Mutating a nanobody against a HicB family antitoxin

A phenylalanine on a helix, near a methionine and two alanines, was the only aromatic residue at the heart of this site, which also spanned a loop and an acidic strand. The target was a HicB family antitoxin from a type II toxin-antitoxin system of Gammaproteobacteria.

Target sequence: MFDPTEYNITIRKVIIDGESVFEATIKELPDVAEYADSYSEAYELAIDTIETAAAMFAQAGKPFPSPYKQEQDYCATPILGYT

Starting nanobody: QVQLVESGGGLVQPGGSLRLSCAASGSIFSLISMGWYRQAPGKQRELVAHIDFDGITDYADSVKGRFTISRDNAKNTVYLQMNSLKPEDTAVYYCNEELVVLGGSGRYFPLGFESWGQGTQVTVSS

Folding the sequences together gives this model.
Amino acid sequence: MFDPTEYNITIRKVIIDGESVFEATIKELPDVAEYADSYSEAYELAIDTIETAAAMFAQAGKPFPSPYKQEQDYCATPILGYT
Amino acid sequence: QVQLVESGGGLVQPGGSLRLSCAASGSIFSLISMGWYRQAPGKQRELVAHIDFDGITDYADSVKGRFTISRDNAKNTVYLQMNSLKPEDTAVYYCNEELVVLGGSGRYFPLGFESWGQGTQVTVSS
């Protein structure tokens, strides 16, 4: 099930040409940078961009990047023994 | 998978002309950027010319005024017209394409996904 809210979105207040705006970036889509006048608008733009990109990959028959996880990718063994 | 097929390379004398073609088979995208790169022996691959989905072009300084990139969206084909060829233009020429997304703000972003052709040799020699 595709859920765009699982992607790693970073929203920061930045100054562009002397004006304060909110920048939303997406770790899984590093060339994307959306800008808005509020945190919630920047988030909504990022979500819409993720949905659109996913639809394009699906239409192309290509795998869309999965959300990155906090787990260390080079070590697949469980740590701390809960299995 | 999209396949890119280059053609039009060959041997030409200095000052001559060639026209390269790159056909994208199986393309289902209306929003792609396309470009030509070249690699001479012992050198890194370098951008030669790029054309985005809107037709906006960009060129390496070394080819400006001599090379022209164009696209035919009905045929999913990009062309590189190479005039006033020099020995320094000798290289394998590669075609590539990259997906571009229309973001929520109406801005376009590259998605980092690229397809490359196998290359076509251009040799400029007397």

All structures and outcomes here were computed predictions, and none was measured at the bench. Numbering ran sequentially along each chain, without an antibody scheme. Mutations were always in the binder, and each trial was compared with the template, the best design up to that point.

Trial 1. Arg107 to Val and Phe109 to Ile changed CDR3. Arg107 had hydrogen-bonded to the target's Ala33 backbone and lain against Tyr35, while Phe109 covered target residues Asp31 to Glu34. The variant was predicted to be a worse binder. No reliable pose emerged, perhaps because the shorter side chains gave up both a hydrogen bond and a broad ring.

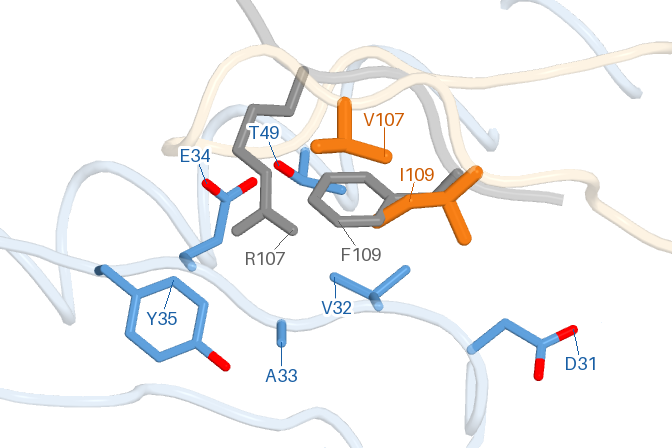
Arg107 to Val and Phe109 to Ile near target Asp31 to Tyr35, with old side chains gray, new ones orange and target residues blue. Throughout, dashed lines are the polar contacts of just the one model drawn; only those that persist from model to model count as bonds in the text.

Trial 2. Ile28 to Val changed a CDR1 residue touching the target's Gln59, and Phe113 to Tyr changed a CDR3 ring against its Phe57 and Lys62. Predicted binding showed a gain, and this became the template. Val28 also reached target Ala60, while Tyr113 kept both partners. A hydroxyl plausibly suited the lysine's surroundings, but either mutation could have been responsible.

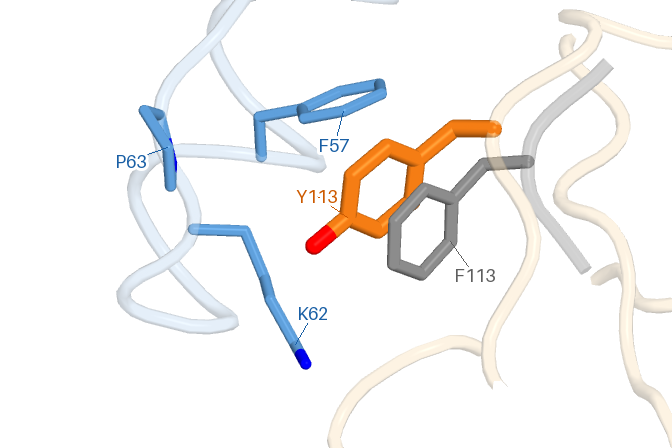
Phe113 to Tyr beside target Phe57, Lys62 and Pro63.

Trial 3. Leu31 to Ile, Leu102 to Lys and Gly104 to His came together. The leucines had grazed the target's Met56 and Thr52, respectively, and the Gly104 backbone had hydrogen-bonded to its Glu34 and Thr49. The model made this likely a poorer binder than the template. Its placement was uncertain, leaving no contacts to explain why.

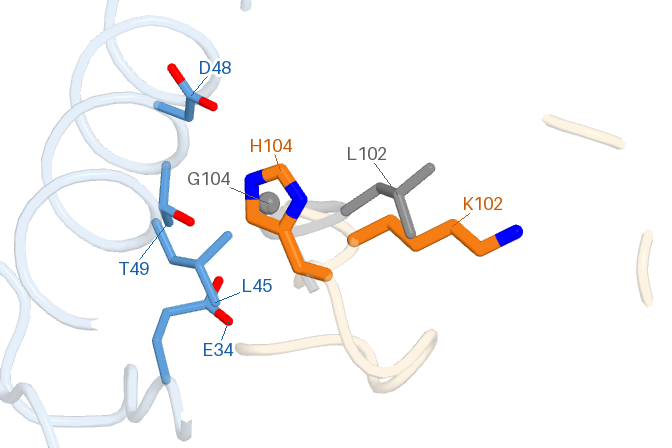
Gly104 to His and Leu102 to Lys, with target Glu34, Leu45, Asp48 and Thr49.

Trial 4. Ile56 to Ser altered a CDR2 residue without lasting target contact, and Gly104 to His again replaced the backbone-bonded glycine. With these in place, the binder was expected to bind worse. His104 kept the bond to target Glu34, touched Leu45 and hydrogen-bonded to Asp48, but the Thr49 bond disappeared. Binder Val28 also lost target Gln59, and Val101 lost Ala53. These losses may have outweighed the new contacts.

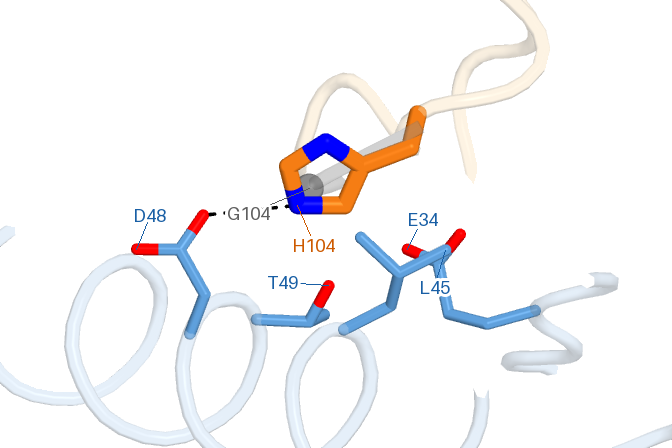
Gly104 to His among target Glu34, Leu45, Asp48 and Thr49.

Trial 5. Gly103 to His replaced a residue brushing the target's Glu34 and Thr49, and Phe109 to His replaced the ring over its Asp31 to Glu34. The prediction was for a much worse binder, with no dependable pose. Bulk at 103 may have crowded the loop, or a smaller, polar ring may have covered the target poorly.

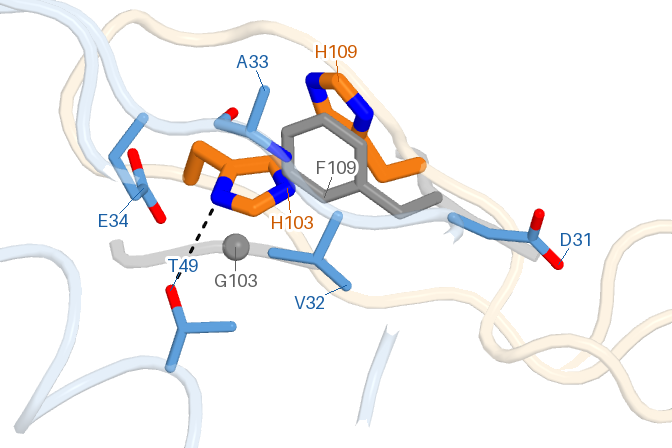
Phe109 to His and Gly103 to His near target Asp31 to Glu34 and Thr49.

Trial 6. Leu31 to Ala shortened the side chain grazing target Met56, and Tyr113 to Trp enlarged the ring against target Phe57 and Lys62. Computed binding showed a loss relative to the template. The complex was poorly defined, so an oversized ring and a lost hydrophobic contact both remained possible causes.

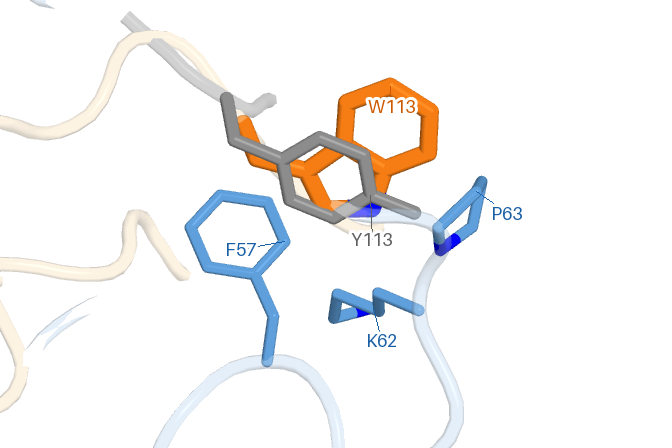
Tyr113 to Trp beside target Phe57, Lys62 and Pro63.

Trial 7. Ile32 to Val changed a CDR1 residue without persistent target contact, and Leu102 to Lys changed one at the edge of target Thr52. This was likely a better binder by the model, and it became the template. The contacts stayed the same and did not explain the gain. Lysine might have complemented the target's overall negative charge.

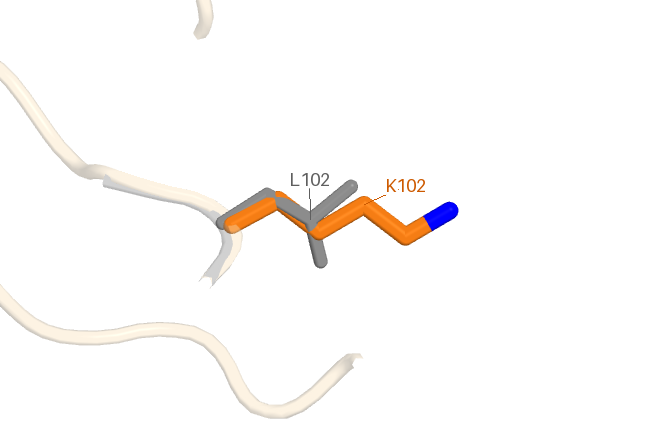
Leu102 to Lys, with no target residue near enough to draw.

Trial 8. Leu31 to Ile and Gly104 to His were paired, replacing the light touch on target Met56 and the glycine bonded to target Glu34 and Thr49. The variant was expected to bind far worse. No trustworthy pose was found, suggesting that this template accommodated the pair poorly.

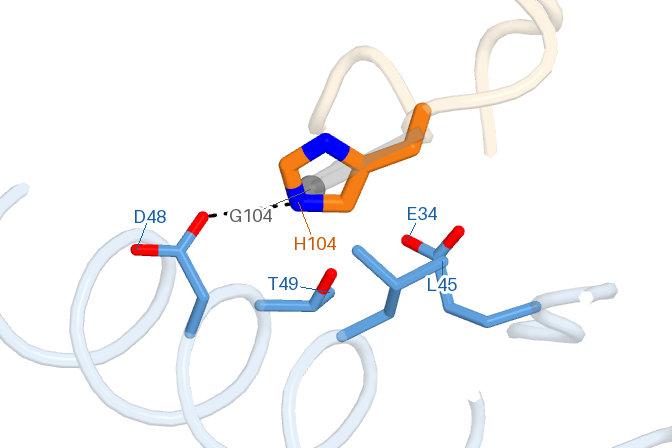
Gly104 to His near target Glu34, Leu45, Asp48 and Thr49.

Trial 9. Leu31 to Ile and Gly104 to His, at those same contacts, were joined by Glu98 to Gln, a CDR3 position without a stable target partner. Again, the prediction was for a much worse binder. Ile31 rested on target Met56, and His104 engaged Glu34, Leu45 and Asp48. Binder Ser105 lost its bonds to target Glu34, and Val101 traded Ala53 for Thr49. These shifts did not clearly account for so large a drop.

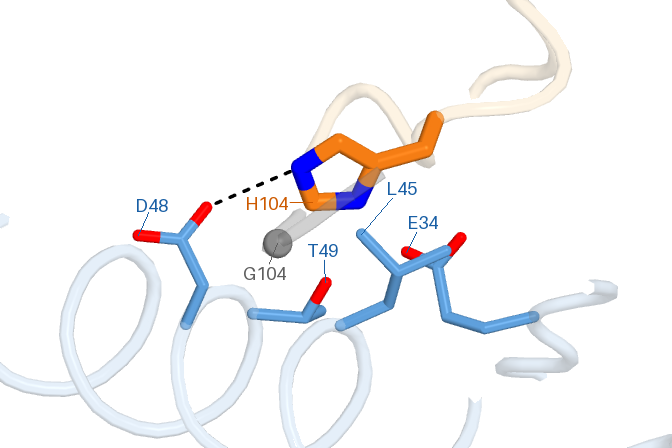
Gly104 to His with target Glu34, Leu45, Asp48 and Thr49, the old binder laid onto the new pose.

Trial 10. Gly104 to Thr and Phe109 to Val put branched side chains at the two positions meeting target Glu34, one through its backbone and one through its ring. Modelled binding showed a large loss, and the pose was unresolved. Threonine may have restricted the turn, while valine offered little surface in place of the ring.

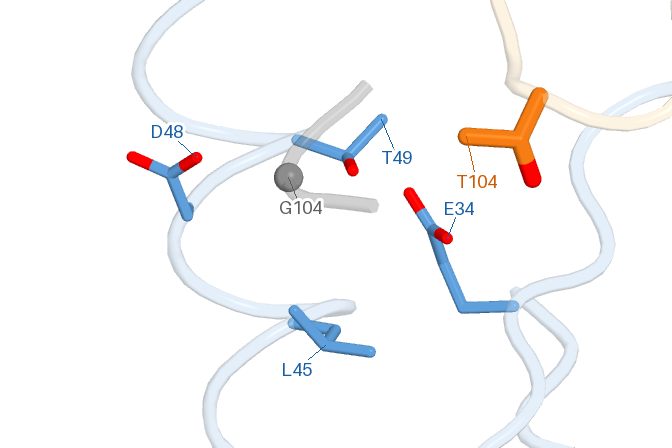
Gly104 to Thr, laid onto the template's pose, near target Glu34, Leu45, Asp48 and Thr49.

Trial 11. Leu31 to Ile and Gly104 to His, facing target Met56 and Glu34 as before, were combined with Phe53 to Pro, a CDR2 position without steady target contact. This was predicted to be a far better binder and became the template. Ile31 spread across target Met56, Gln59 and Ala60, and His104 kept the Glu34 backbone bond while resting on Glu34 and Leu45. Binder Leu99 gained target Ala60 and Val101 gained Thr49, although Ser105 and Phe109 let go of Glu34. Only Pro53 separated this variant from trial 8, so it made the difference in this background. It still made no stable contact, and may have acted by shaping the neighboring loops.

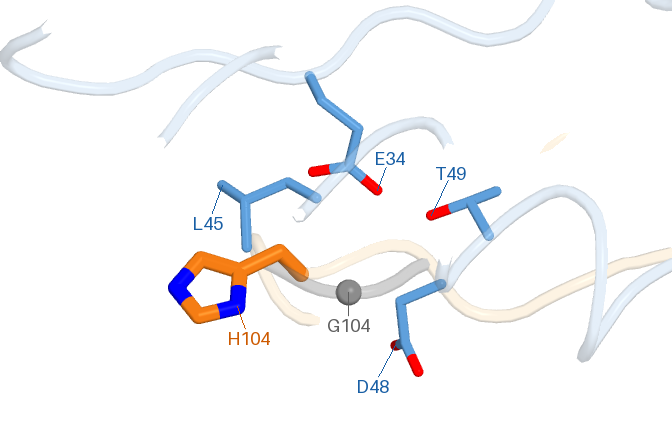
Gly104 to His beside target Glu34, Leu45, Asp48 and Thr49.

Trial 12. Ile31 to Arg replaced the contact with target Met56, Gln59 and Ala60, and Gly103 to Trp replaced a residue skimming target Glu34. The variant was expected to bind much worse and could not be placed reliably. A charge on a largely nonpolar patch, or a large ring in the turn, could have been the cause.

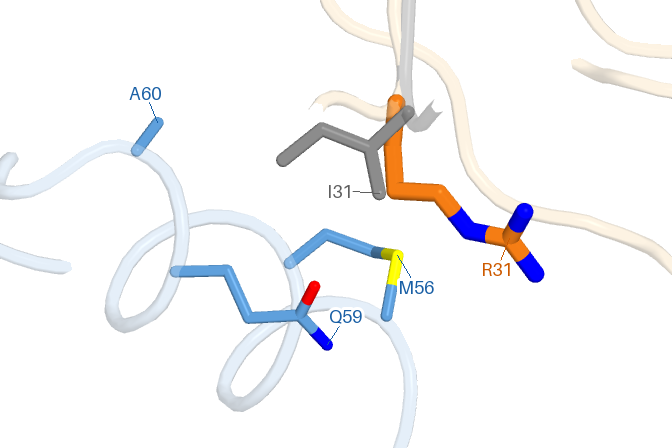
Ile31 to Arg, laid onto the template's pose, near target Met56, Gln59 and Ala60.

Trial 13. His104 to Gly and Phe109 to Gly removed the side chains on target Glu34 and Leu45 and on target Asp31 to Ala33. The model indicated a far worse binder, without a settled pose. Losing two rings probably cost contact surface and loosened CDR3.

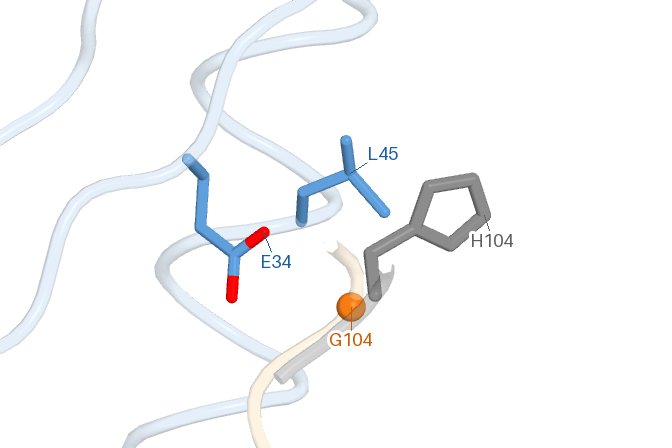
His104 to Gly beside target Glu34 and Leu45.

Trial 14. Ile31 to Phe, Phe109 to Leu and Tyr113 to Trp changed the residues on the target's Met56 patch, Asp31 loop and Phe57, respectively. In this template Tyr113 also hydrogen-bonded to target Lys62. Predicted binding fell sharply, and no credible pose remained. All three stayed hydrophobic, suggesting that shape or the tyrosine hydroxyl mattered too.

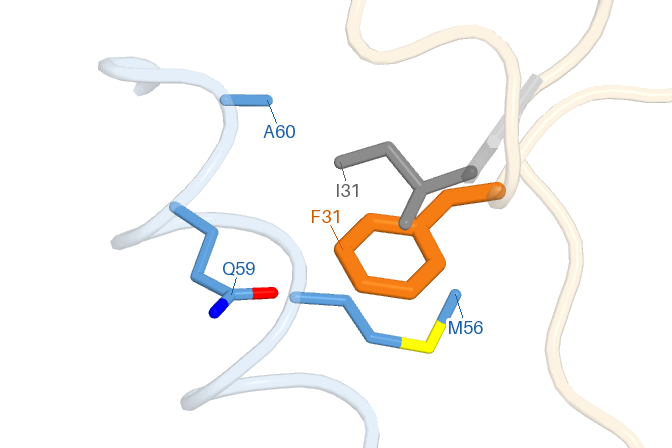
Ile31 to Phe near target Met56, Gln59 and Ala60.

Trial 15. His104 to Tyr and Phe109 to Asn changed the rings on the target's Glu34 and Asp31 loop, while Leu111 to Val shortened a residue against its Leu29, Ala53 and Phe57. This was likely a poorer binder in the model. The pose shifted: Tyr104 met target Ile16 and Tyr35, Asn109 had no lasting partner, and Val111 only brushed Asp31. Weaker hydrophobic anchoring may have allowed the move.

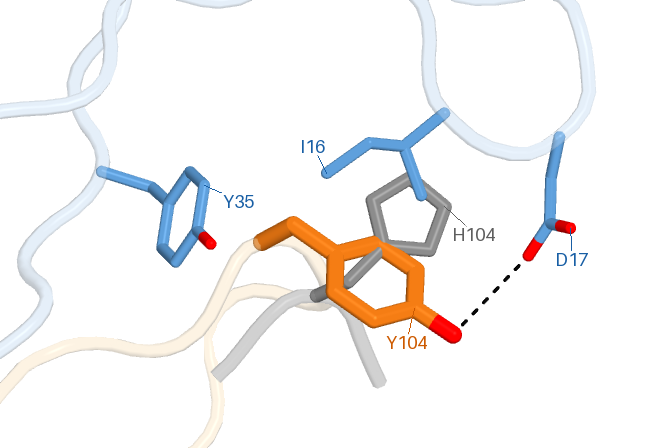
His104 to Tyr with target Ile16, Asp17 and Tyr35, the old binder laid onto the new pose.

Trial 16. Leu111 to Tyr and Tyr113 to Met changed two residues bordering target Phe57, the second also bonded to Lys62. The binder was expected to bind far worse, and its position was uncertain. Tyrosine may have overfilled the leucine's space, and methionine lacked both ring and hydroxyl.

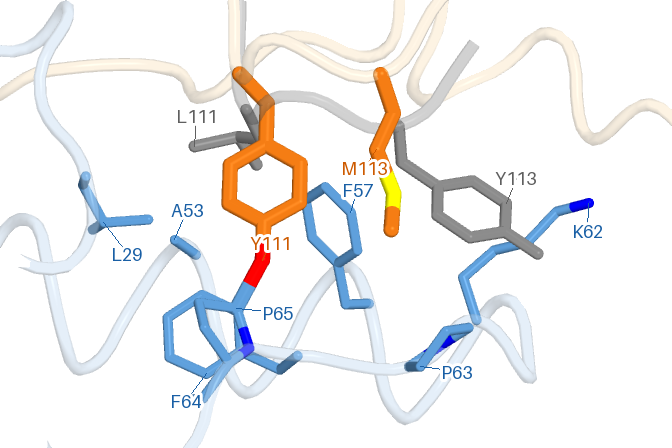
Leu111 to Tyr and Tyr113 to Met near target Leu29, Ala53, Phe57 and Lys62.

Trial 17. Ile31 to Leu restored the original residue facing target Met56, Gln59 and Ala60, while Pro53 to Phe and Ile56 to Lys changed CDR2 positions without steady contacts. The prediction was for a much worse binder, with no convincing pose. This fitted a supporting role for Pro53, though the other two mutations could have contributed.

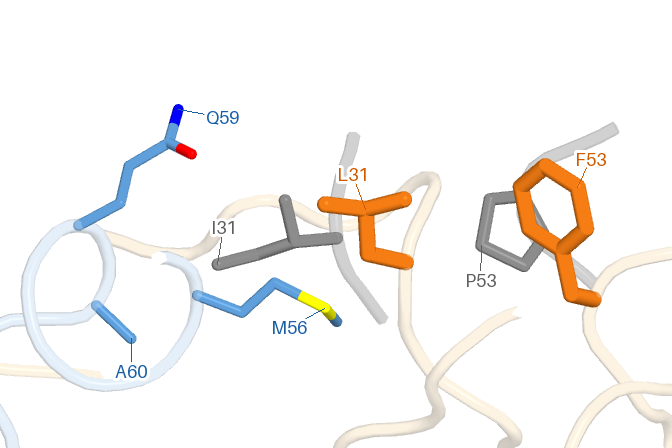
Ile31 to Leu and Pro53 to Phe, with target Met56, Gln59 and Ala60.

The best design came from trial 11 and carried Val28, Ile31, Val32, Pro53, Lys102, His104 and Tyr113. It had a confidently modelled interface and was predicted to bind far better than the start.

Final nanobody: QVQLVESGGGLVQPGGSLRLSCAASGSVFSIVSMGWYRQAPGKQRELVAHIDPDGITDYADSVKGRFTISRDNAKNTVYLQMNSLKPEDTAVYYCNEELVVKGHSGRYFPLGYESWGQGTQVTVSS

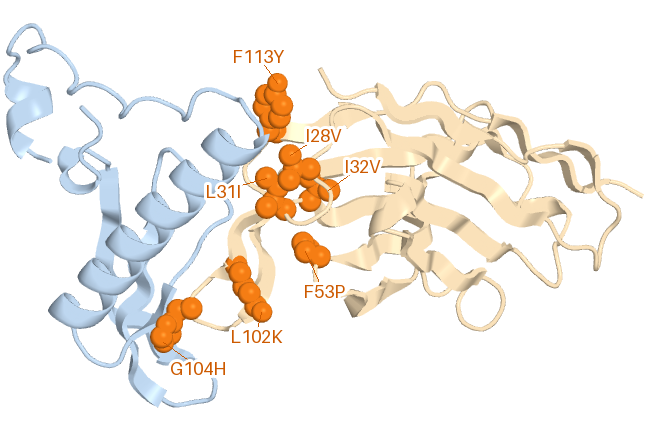
The final complex, with the target pale blue, the binder pale orange and side chains differing from the start as orange spheres.

The predictions favored a hydrophobic cover for the target's helix, supplied by aliphatic binder residues: Ile31 on Met56, Gln59 and Ala60; Leu99 on Met56, Phe57 and Ala60; Val101 on Thr49, Thr52 and Ala53; and Leu111 on Leu29, Ala53 and Phe57. Rings framed this core, with Tyr113 against target Phe57 and bonded to Lys62, Phe109 and Pro110 on the target's Asp31 loop, and His104 against target Leu45 with a backbone bond to Glu34. The Ile31 and His104 pair was favored only alongside Pro53. The predictions disfavored variants that replaced Phe109 or Leu111, added bulk at Gly103, put Trp or Met at 113, or put Ala, Arg or Phe at 31, although each of these was tried only together with other mutations.